Designing a small helical binder for an IS200-like domain protein

The target is a protein from a viral metagenome, annotated as containing a transposase IS200-like domain. Its binding site combines a largely hydrophobic patch between helices, a rim of positively charged side chains, and a long loop whose backbone offers hydrogen bonds.

The target sequence, which may be one domain of the full protein: MSADHIHFFLNLRDHIKLYHWQTHIYARHIATDKMLETFEKSIDSFVEIYIGKYGRPKITGKNAEITLHNLTEPGVIRVINAAIKYLQGPLTKSLKAAADTDLINIRDEMIAELNQLLYLFTLH

The starting design, a 63-residue minibinder with two helices: QSVNLERLSLIDQIFATAVEGDEMIDKALKELEGESEEKKEKKVEEIEKEVSKKIDDLLAKLQ

Co-folded model of the target and the binder:
Amino acid sequence: MSADHIHFFLNLRDHIKLYHWQTHIYARHIATDKMLETFEKSIDSFVEIYIGKYGRPKITGKNAEITLHNLTEPGVIRVINAAIKYLQGPLTKSLKAAADTDLINIRDEMIAELNQLLYLFTLH
Amino acid sequence: QSVNLERLSLIDQIFATAVEGDEMIDKALKELEGESEEKKEKKVEEIEKEVSKKIDDLLAKLQ
């Protein structure tokens, strides 16, 4: 489970960074730059706290590979929405409601950062 | 053309599925060339729902 979360975070970050370079929409280029700055810190905090509580996962098999995809403007929206669903579903299922309120707080901040990015994508 | 999704992790499959929506839409709009904008928009909406469902199914496998 935790190896899946690390793979998810790296995969999402890499795809948003790739979109940041590929987009021809200047506002989205700036919005993703700003988002990645804060999101990287959120990932680092989540993973470090998770590892401190539950141990270092071994990265094996298909989790050792990331396949990059070119993202269009609609494609990145689908990716961001899928990421929010992962945070709300699979990632949350691995957390304990009472013991992991710290990790839940960071997950909420990640969801907020992704939703704010979606809002910024509506601007010109 | 299509990626062999069985070779990818479930997380890679989710991201690949999100991107494949573009090819599905492009193909459908080519088949609807000359049709009304309303018909094209309805088809795009159907494809977005199909892609979202595929992603939901993959997410369910991770839980």
């Amino acid at each position: 489970m935790s190896a899946d979360h690390i793979h998810f975070f790296l995969n999402l970050r890499d795809h948003i960074k790739l979109y940041h370079w590929q987009t021809h929409i200047y506002a989205r280029h700036i919005a993703t730059d700003k988002m990645l700055e804060t999101f990287e810190k959120s990932i680092d905090s989540f993973v470090e706290i998770y590892i401190g509580k539950y141990g270092r996962p071994k990265i094996t098999g298909k989790n050792a590979e990331i396949t990059l995809h070119n993202l269009t403007e609609p494609g990145v929206i689908r990716v961001i929405n899928a990421a929010i669903k992962y945070l709300q579903g699979p990632l949350t299922k691995s957390l304990k409601a009472a013991a992991d309120t710290d990790l839940i707080n960071i997950r909420d901040e990640m969801i907020a950062e992704l939703n704010q990015l979606l809002y910024l994508f509506t601007l010109h | 053309q299509s990626v062999n999704l069985e070779r990818l992790s479930l997380i890679d499959q989710i991201f690949a599925t999100a991107v494949e929506g573009d090819e599905m839409i492009d193909k459908a709009l080519k088949e609807l060339e000359g049709e009304s904008e309303e018909k094209k928009e309805k088809k795009v909406e159907e494809i977005e729902k199909e892609v979202s469902k595929k992603i939901d199914d993959l997410l369910a496998k991770l839980q």

Every binding effect described here comes from modeled structures, so read it as a prediction rather than a measurement. All mutations are in the binder, and residues belong to the binder unless marked as the target's. Each variant is made from the running best and compared with it, beginning with the starting design.

What do Leu8Gln and Phe15Gln do in the first helix? Together they are predicted to destabilize the complex. Phe15 nestles among target Phe8, Asn11, Leu12 and His15. Gln15 hydrogen bonds to target Asn11 but loses target Phe8 and Leu12, while Gln8 bonds to target Thr67. The new polar contacts probably cannot repay the lost hydrophobic burial.

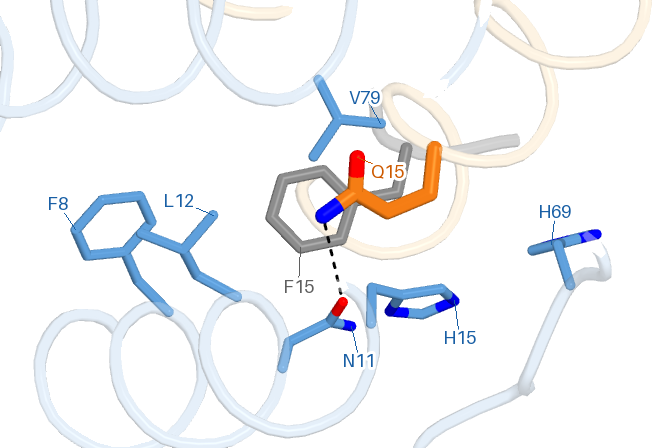
Phe15Gln beside target Phe8, Asn11, Leu12 and His15, with the old side chain gray, the new one orange and target residues blue. These views use one predicted model apiece and draw its polar contacts as dashes; the description keeps to bonds found in a majority of the models.

How about Ala18Met and Val19Tyr, farther along that helix? Predicted binding is greatly reduced. Met18 keeps alanine's contacts with target Arg78 and Val79 and reaches target Ala82, which Ile55 stops touching. Tyr19 meets target His69, as valine does. Crowding is plausible, though either larger residue could be responsible.

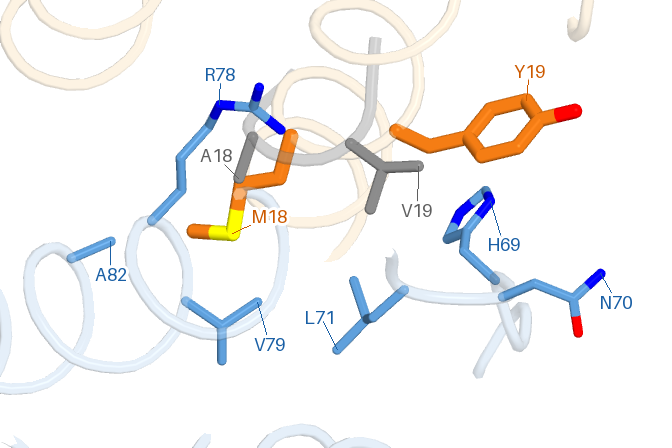
Ala18Met and Val19Tyr with target His69, Arg78, Val79 and Ala82.

What happens with Ala18Glu alone? It is expected to hurt badly. Glutamate adds a salt bridge to target Arg78, but Ile55 again loses target Ala82. Position 18 seems to have little room, and holding a charge against target Val79 may cost more than the salt bridge returns.

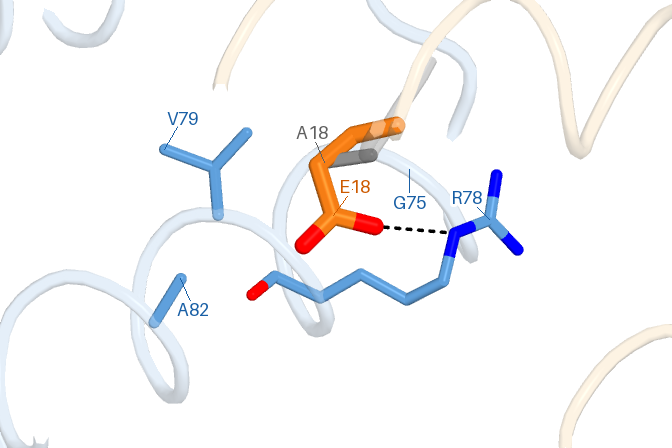
Ala18Glu with target Gly75, Arg78, Val79 and Ala82.

What comes of Leu8Val and Val51Ala, one in each helix? Predicted binding is reduced. Leu8 only grazes target Lys62 and Thr67, and valine retains just the lysine contact. Ala51 gives up valine's faint touch on target Arg78. Such marginal contacts do not readily explain the result.

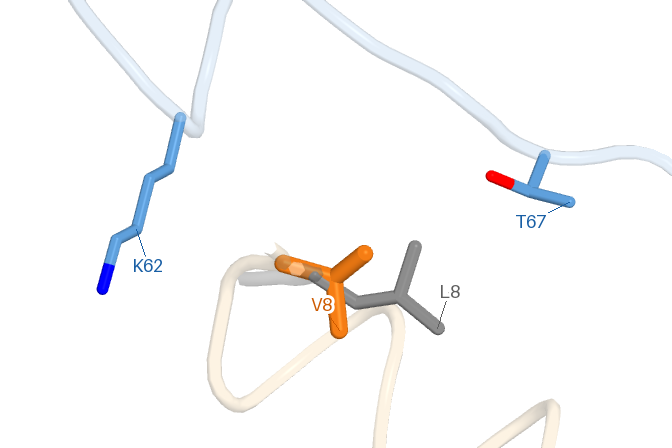
Leu8Val with target Lys62 and Thr67.

How does Val19Tyr fare alongside Leu59Val? This variant is expected to hurt. Position 19 stays against target His69. In the second helix, Leu59 lies across target Lys85, Tyr86 and Pro90, and the shorter valine no longer reaches that tyrosine. Lost hydrophobic contact may contribute, as may the bulk at position 19.

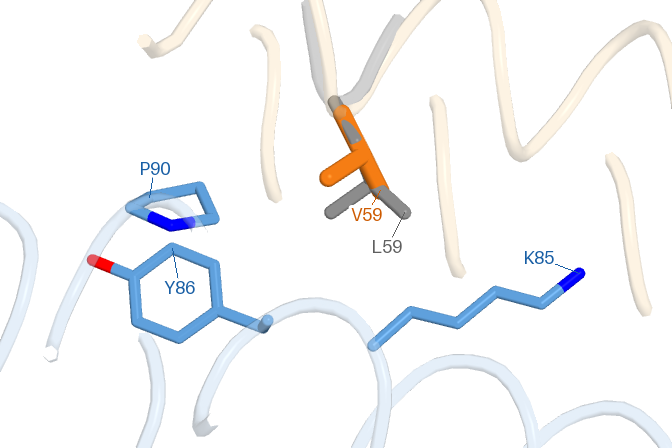
Leu59Val with target Lys85, Tyr86 and Pro90.

What if the first helix takes Ile11Tyr and Gly21Asn? Predicted binding falls sharply, and the binder cannot be placed reliably on the target. Beforehand, Ile11 fits among target Asp4, His7, Phe8 and Tyr86, while Gly21 skims target Arg78. Either replacement might be too large, but the uncertain structure cannot settle that.

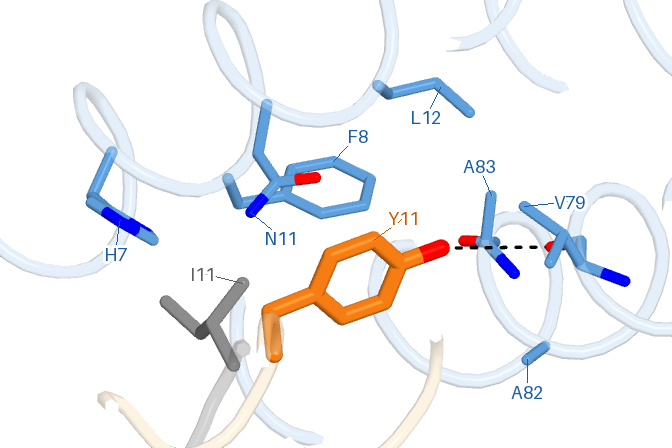
Ile11Tyr with target His7, Phe8, Asn11 and Leu12.

What does Asp12Asn do in the middle of the first helix? It is predicted to stabilize the complex, and this variant becomes the running best. The hydrogen bond to target Asn11 remains, while bonding to the target's loop backbone shifts from Thr67 to Asn63 and Glu65. Unlike aspartate, asparagine's side chain can donate hydrogen bonds, which probably suits the loop's carbonyls. Nearby, Arg7 gains a salt bridge to target Asp4.

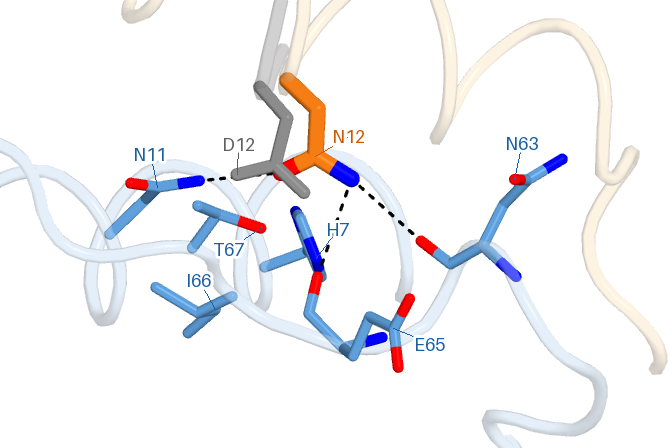
Asp12Asn with target Asn11, Asn63, Glu65 and Thr67.

With Asn12 in place, what follows from Ile11Tyr and Gln63Lys? The pair is predicted to destabilize the complex strongly. Tyr11 keeps isoleucine's partners and adds target His7, but Leu5, Arg7 and Leu8 lose contacts, including the new salt bridge. Terminal residue 63 brushes target Lys93 either way. The bulky ring may be pushing the first helix out of position.

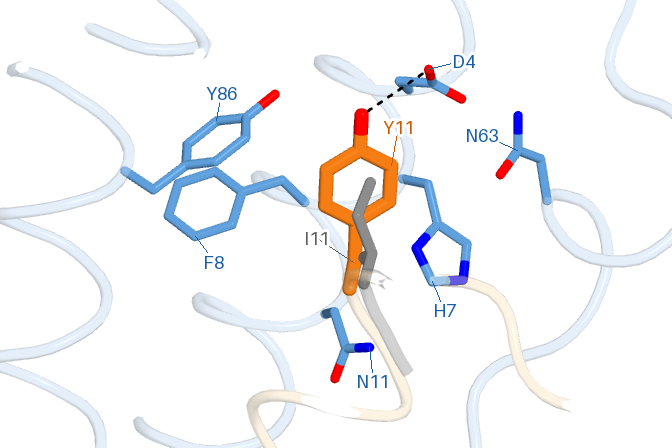
Ile11Tyr with target Asp4, His7, Phe8 and Tyr86.

And Asp22Gln with Leu59Asn? These are expected to hurt a great deal. Asp22, in the first helix, makes a salt bridge to target Arg78 and a hydrogen bond to target Thr72, and glutamine keeps neither. Asn59 retains leucine's neighbors but brings a polar amide to a mostly nonpolar surface. Both changes could carry a cost.

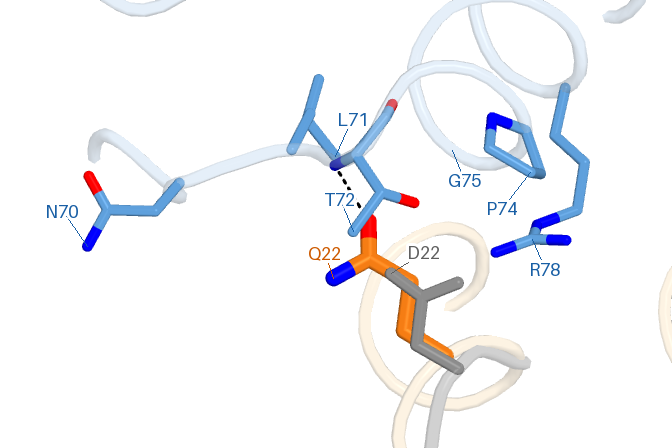
Asp22Gln with target Thr72, Gly75 and Arg78.

What is the effect of Leu8Met? Predicted binding is essentially unchanged, so leucine stays. In the running best, Leu8 rests against target His7, Asn63 and Ala64, whereas methionine only brushes target Lys62. Ser9 and Ile11 pick up contacts with target Lys62 and His7, respectively, which may compensate.

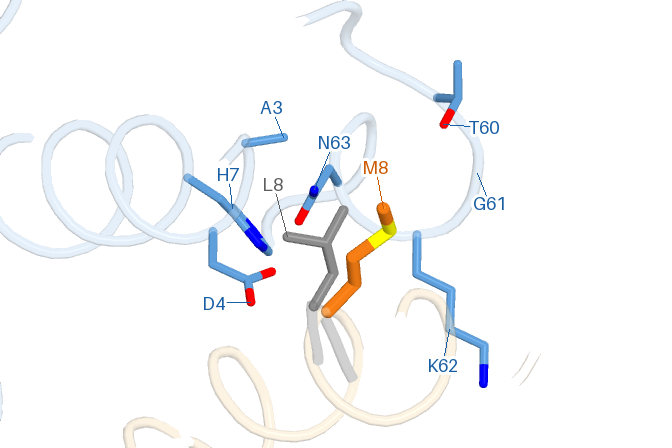
Leu8Met with target His7, Lys62 and Asn63.

What about Leu5Gly, near the binder's N terminus? It is expected to make little difference and is not kept. Leucine's contact with target Gly61 and its backbone hydrogen bond to target Asn63 disappear, while Glu6 and Ser9 engage target Lys62. This end of the helix seems able to meet the loop in several ways.

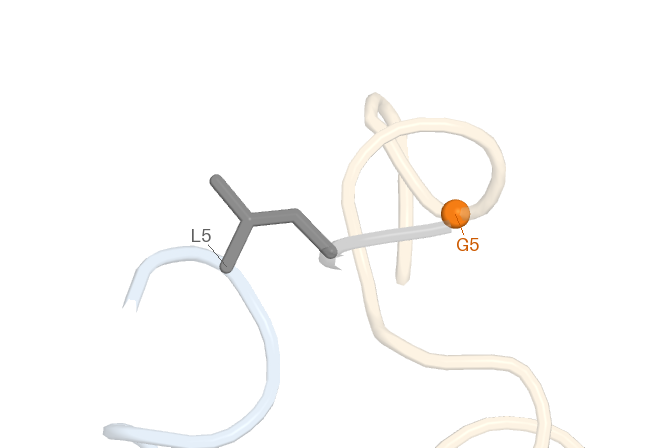
Leu5Gly, with the old binder laid onto the new pose and no target residue near enough to draw.

Where do Asn4Gln and Leu5Glu lead? Predicted binding is improved, and both join the running best. Asn4 has no steady partner, but the longer glutamine reaches target Ala3 and hydrogen bonds to the backbone of target Lys58. Glu5 bonds to the backbone of target Lys62. Polar groups that reach the loop appear useful, though neither mutation can take sole credit.

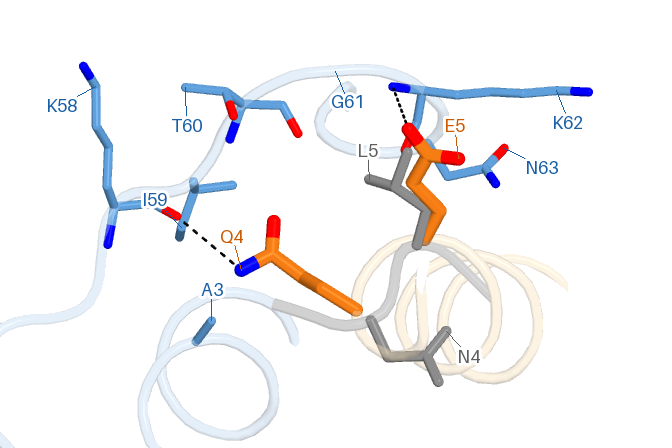
Asn4Gln and Leu5Glu with target Ala3, Lys58, Lys62 and Asn63.

How do Val19Ala and Met24Leu compare? They are expected to help, and both are carried forward. Ala19 still touches target His69, and residue 24 has no steady target contact before or after. Gln1 gains a hydrogen bond to the backbone of target Thr60, while Gln4, Ser52 and Ile55 lose contacts. These mixed changes give no clear explanation, though alanine's greater preference for helices may matter.

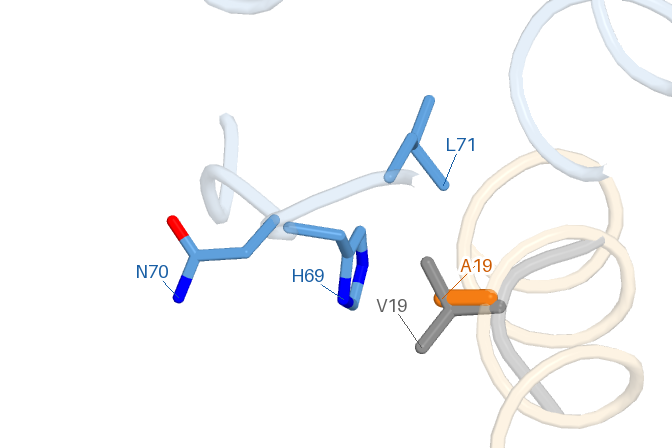
Val19Ala with target His69, Asn70 and Leu71.

What happens when Gln1Ser accompanies Phe15Pro? Predicted binding drops steeply. Ser1 lets go of target Thr60, and Pro15 loses target Phe8, Asn11, Leu12 and Val79, touching only target His15 and His69. Proline also lacks the backbone hydrogen that a helix relies on, so it may distort the binder as well as vacate the patch.

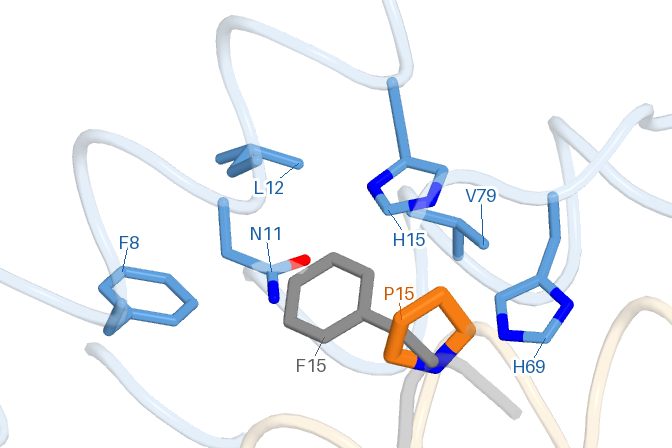
Phe15Pro with target Phe8, Leu12, His15, His69 and Val79.

What of the neighboring mutations Phe15Asp and Ala16Gly? They are predicted to destabilize the complex severely. Asp15 hydrogen bonds to target Asn11 and the Gly16 backbone to target His69, but the ring's contacts with target Phe8, Leu12 and Val79 vanish. A charge probably suits this patch poorly, and glycine may loosen the helix.

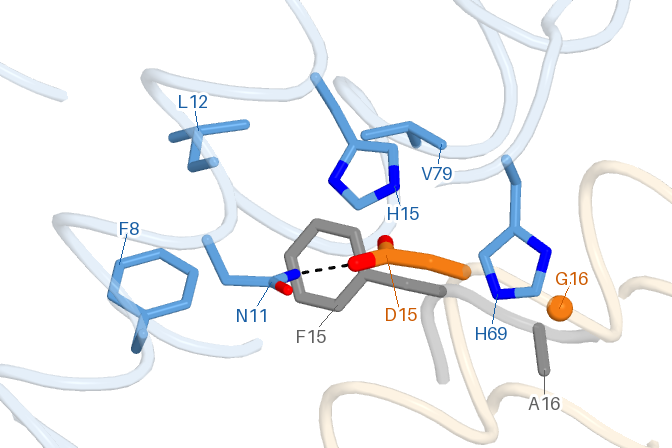
Phe15Asp and Ala16Gly with target Phe8, Asn11, Leu12 and His69.

How does Leu62Pro play out at the end of the second helix? It is expected to hurt. Leucine leans on target Tyr86 and Pro90, while proline makes no lasting contact. Distant Gln1 and Gln4 also lose hydrogen bonds to the target's loop, suggesting a broader shift of the binder.

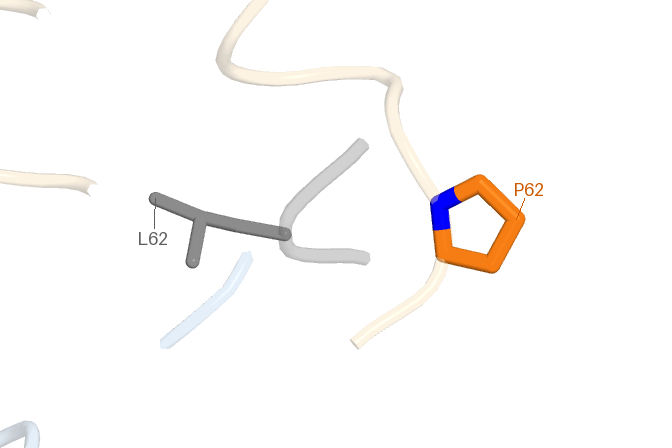
Leu62Pro, with the old binder laid onto the new pose and no target residue near enough to draw.

What does Gln4Leu change? Predicted binding stays about the same, and glutamine is retained. Leucine trades hydrogen bonds to the backbone of target Lys58 and Thr60 for contact with target Ala3 and Asp4, while Glu5 and Leu8 gain contacts. Position 4 apparently has both polar and nonpolar options.

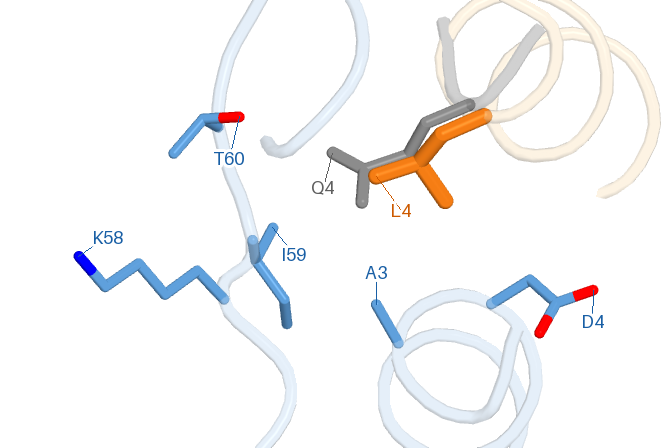
Gln4Leu with target Ala3, Asp4, Lys58 and Thr60.

The best design overall carries Asn4Gln, Leu5Glu, Asp12Asn, Val19Ala and Met24Leu. Its predicted binding is far better than that of the starting design, and its interface is modeled with confidence.

Its sequence: QSVQEERLSLINQIFATAAEGDELIDKALKELEGESEEKKEKKVEEIEKEVSKKIDDLLAKLQ

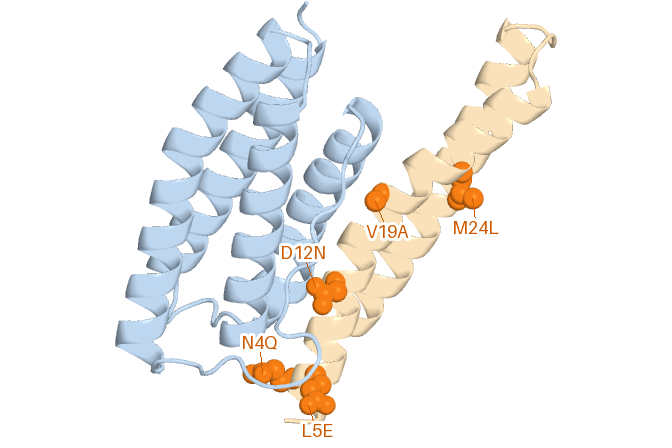
The final complex, with the target pale blue, the binder pale orange and side chains that differ from the start as orange spheres.

For this target, the predictions favor a hydrophobic center with polar contacts around it. Phe15 covers target Phe8, Leu12 and Val79, Ile11 sits against target Asp4 and Phe8, and Leu59 and Leu62 cover the surface around target Tyr86. Alanine is favored at position 18 and, with less direct evidence, at position 19. At the rim, acidic Asp22 and Glu48 pair with target Arg78, Asp56 with target Lys85, and basic Arg7 with target Asp4, although of these binder residues only Asp22 is varied.

Facing the target's loop, the predictions favor side chains that hydrogen bond to its backbone. Asn12 is the clearest case, while positions 4, 5 and 8 tolerate more variety. The predictions argue against glutamate at 18 and proline at 62. Judging from paired mutations, they also disfavor polar residues or proline at 15, tyrosine at 11 or 19, valine or asparagine at 59, and loss of the negative charge at 22.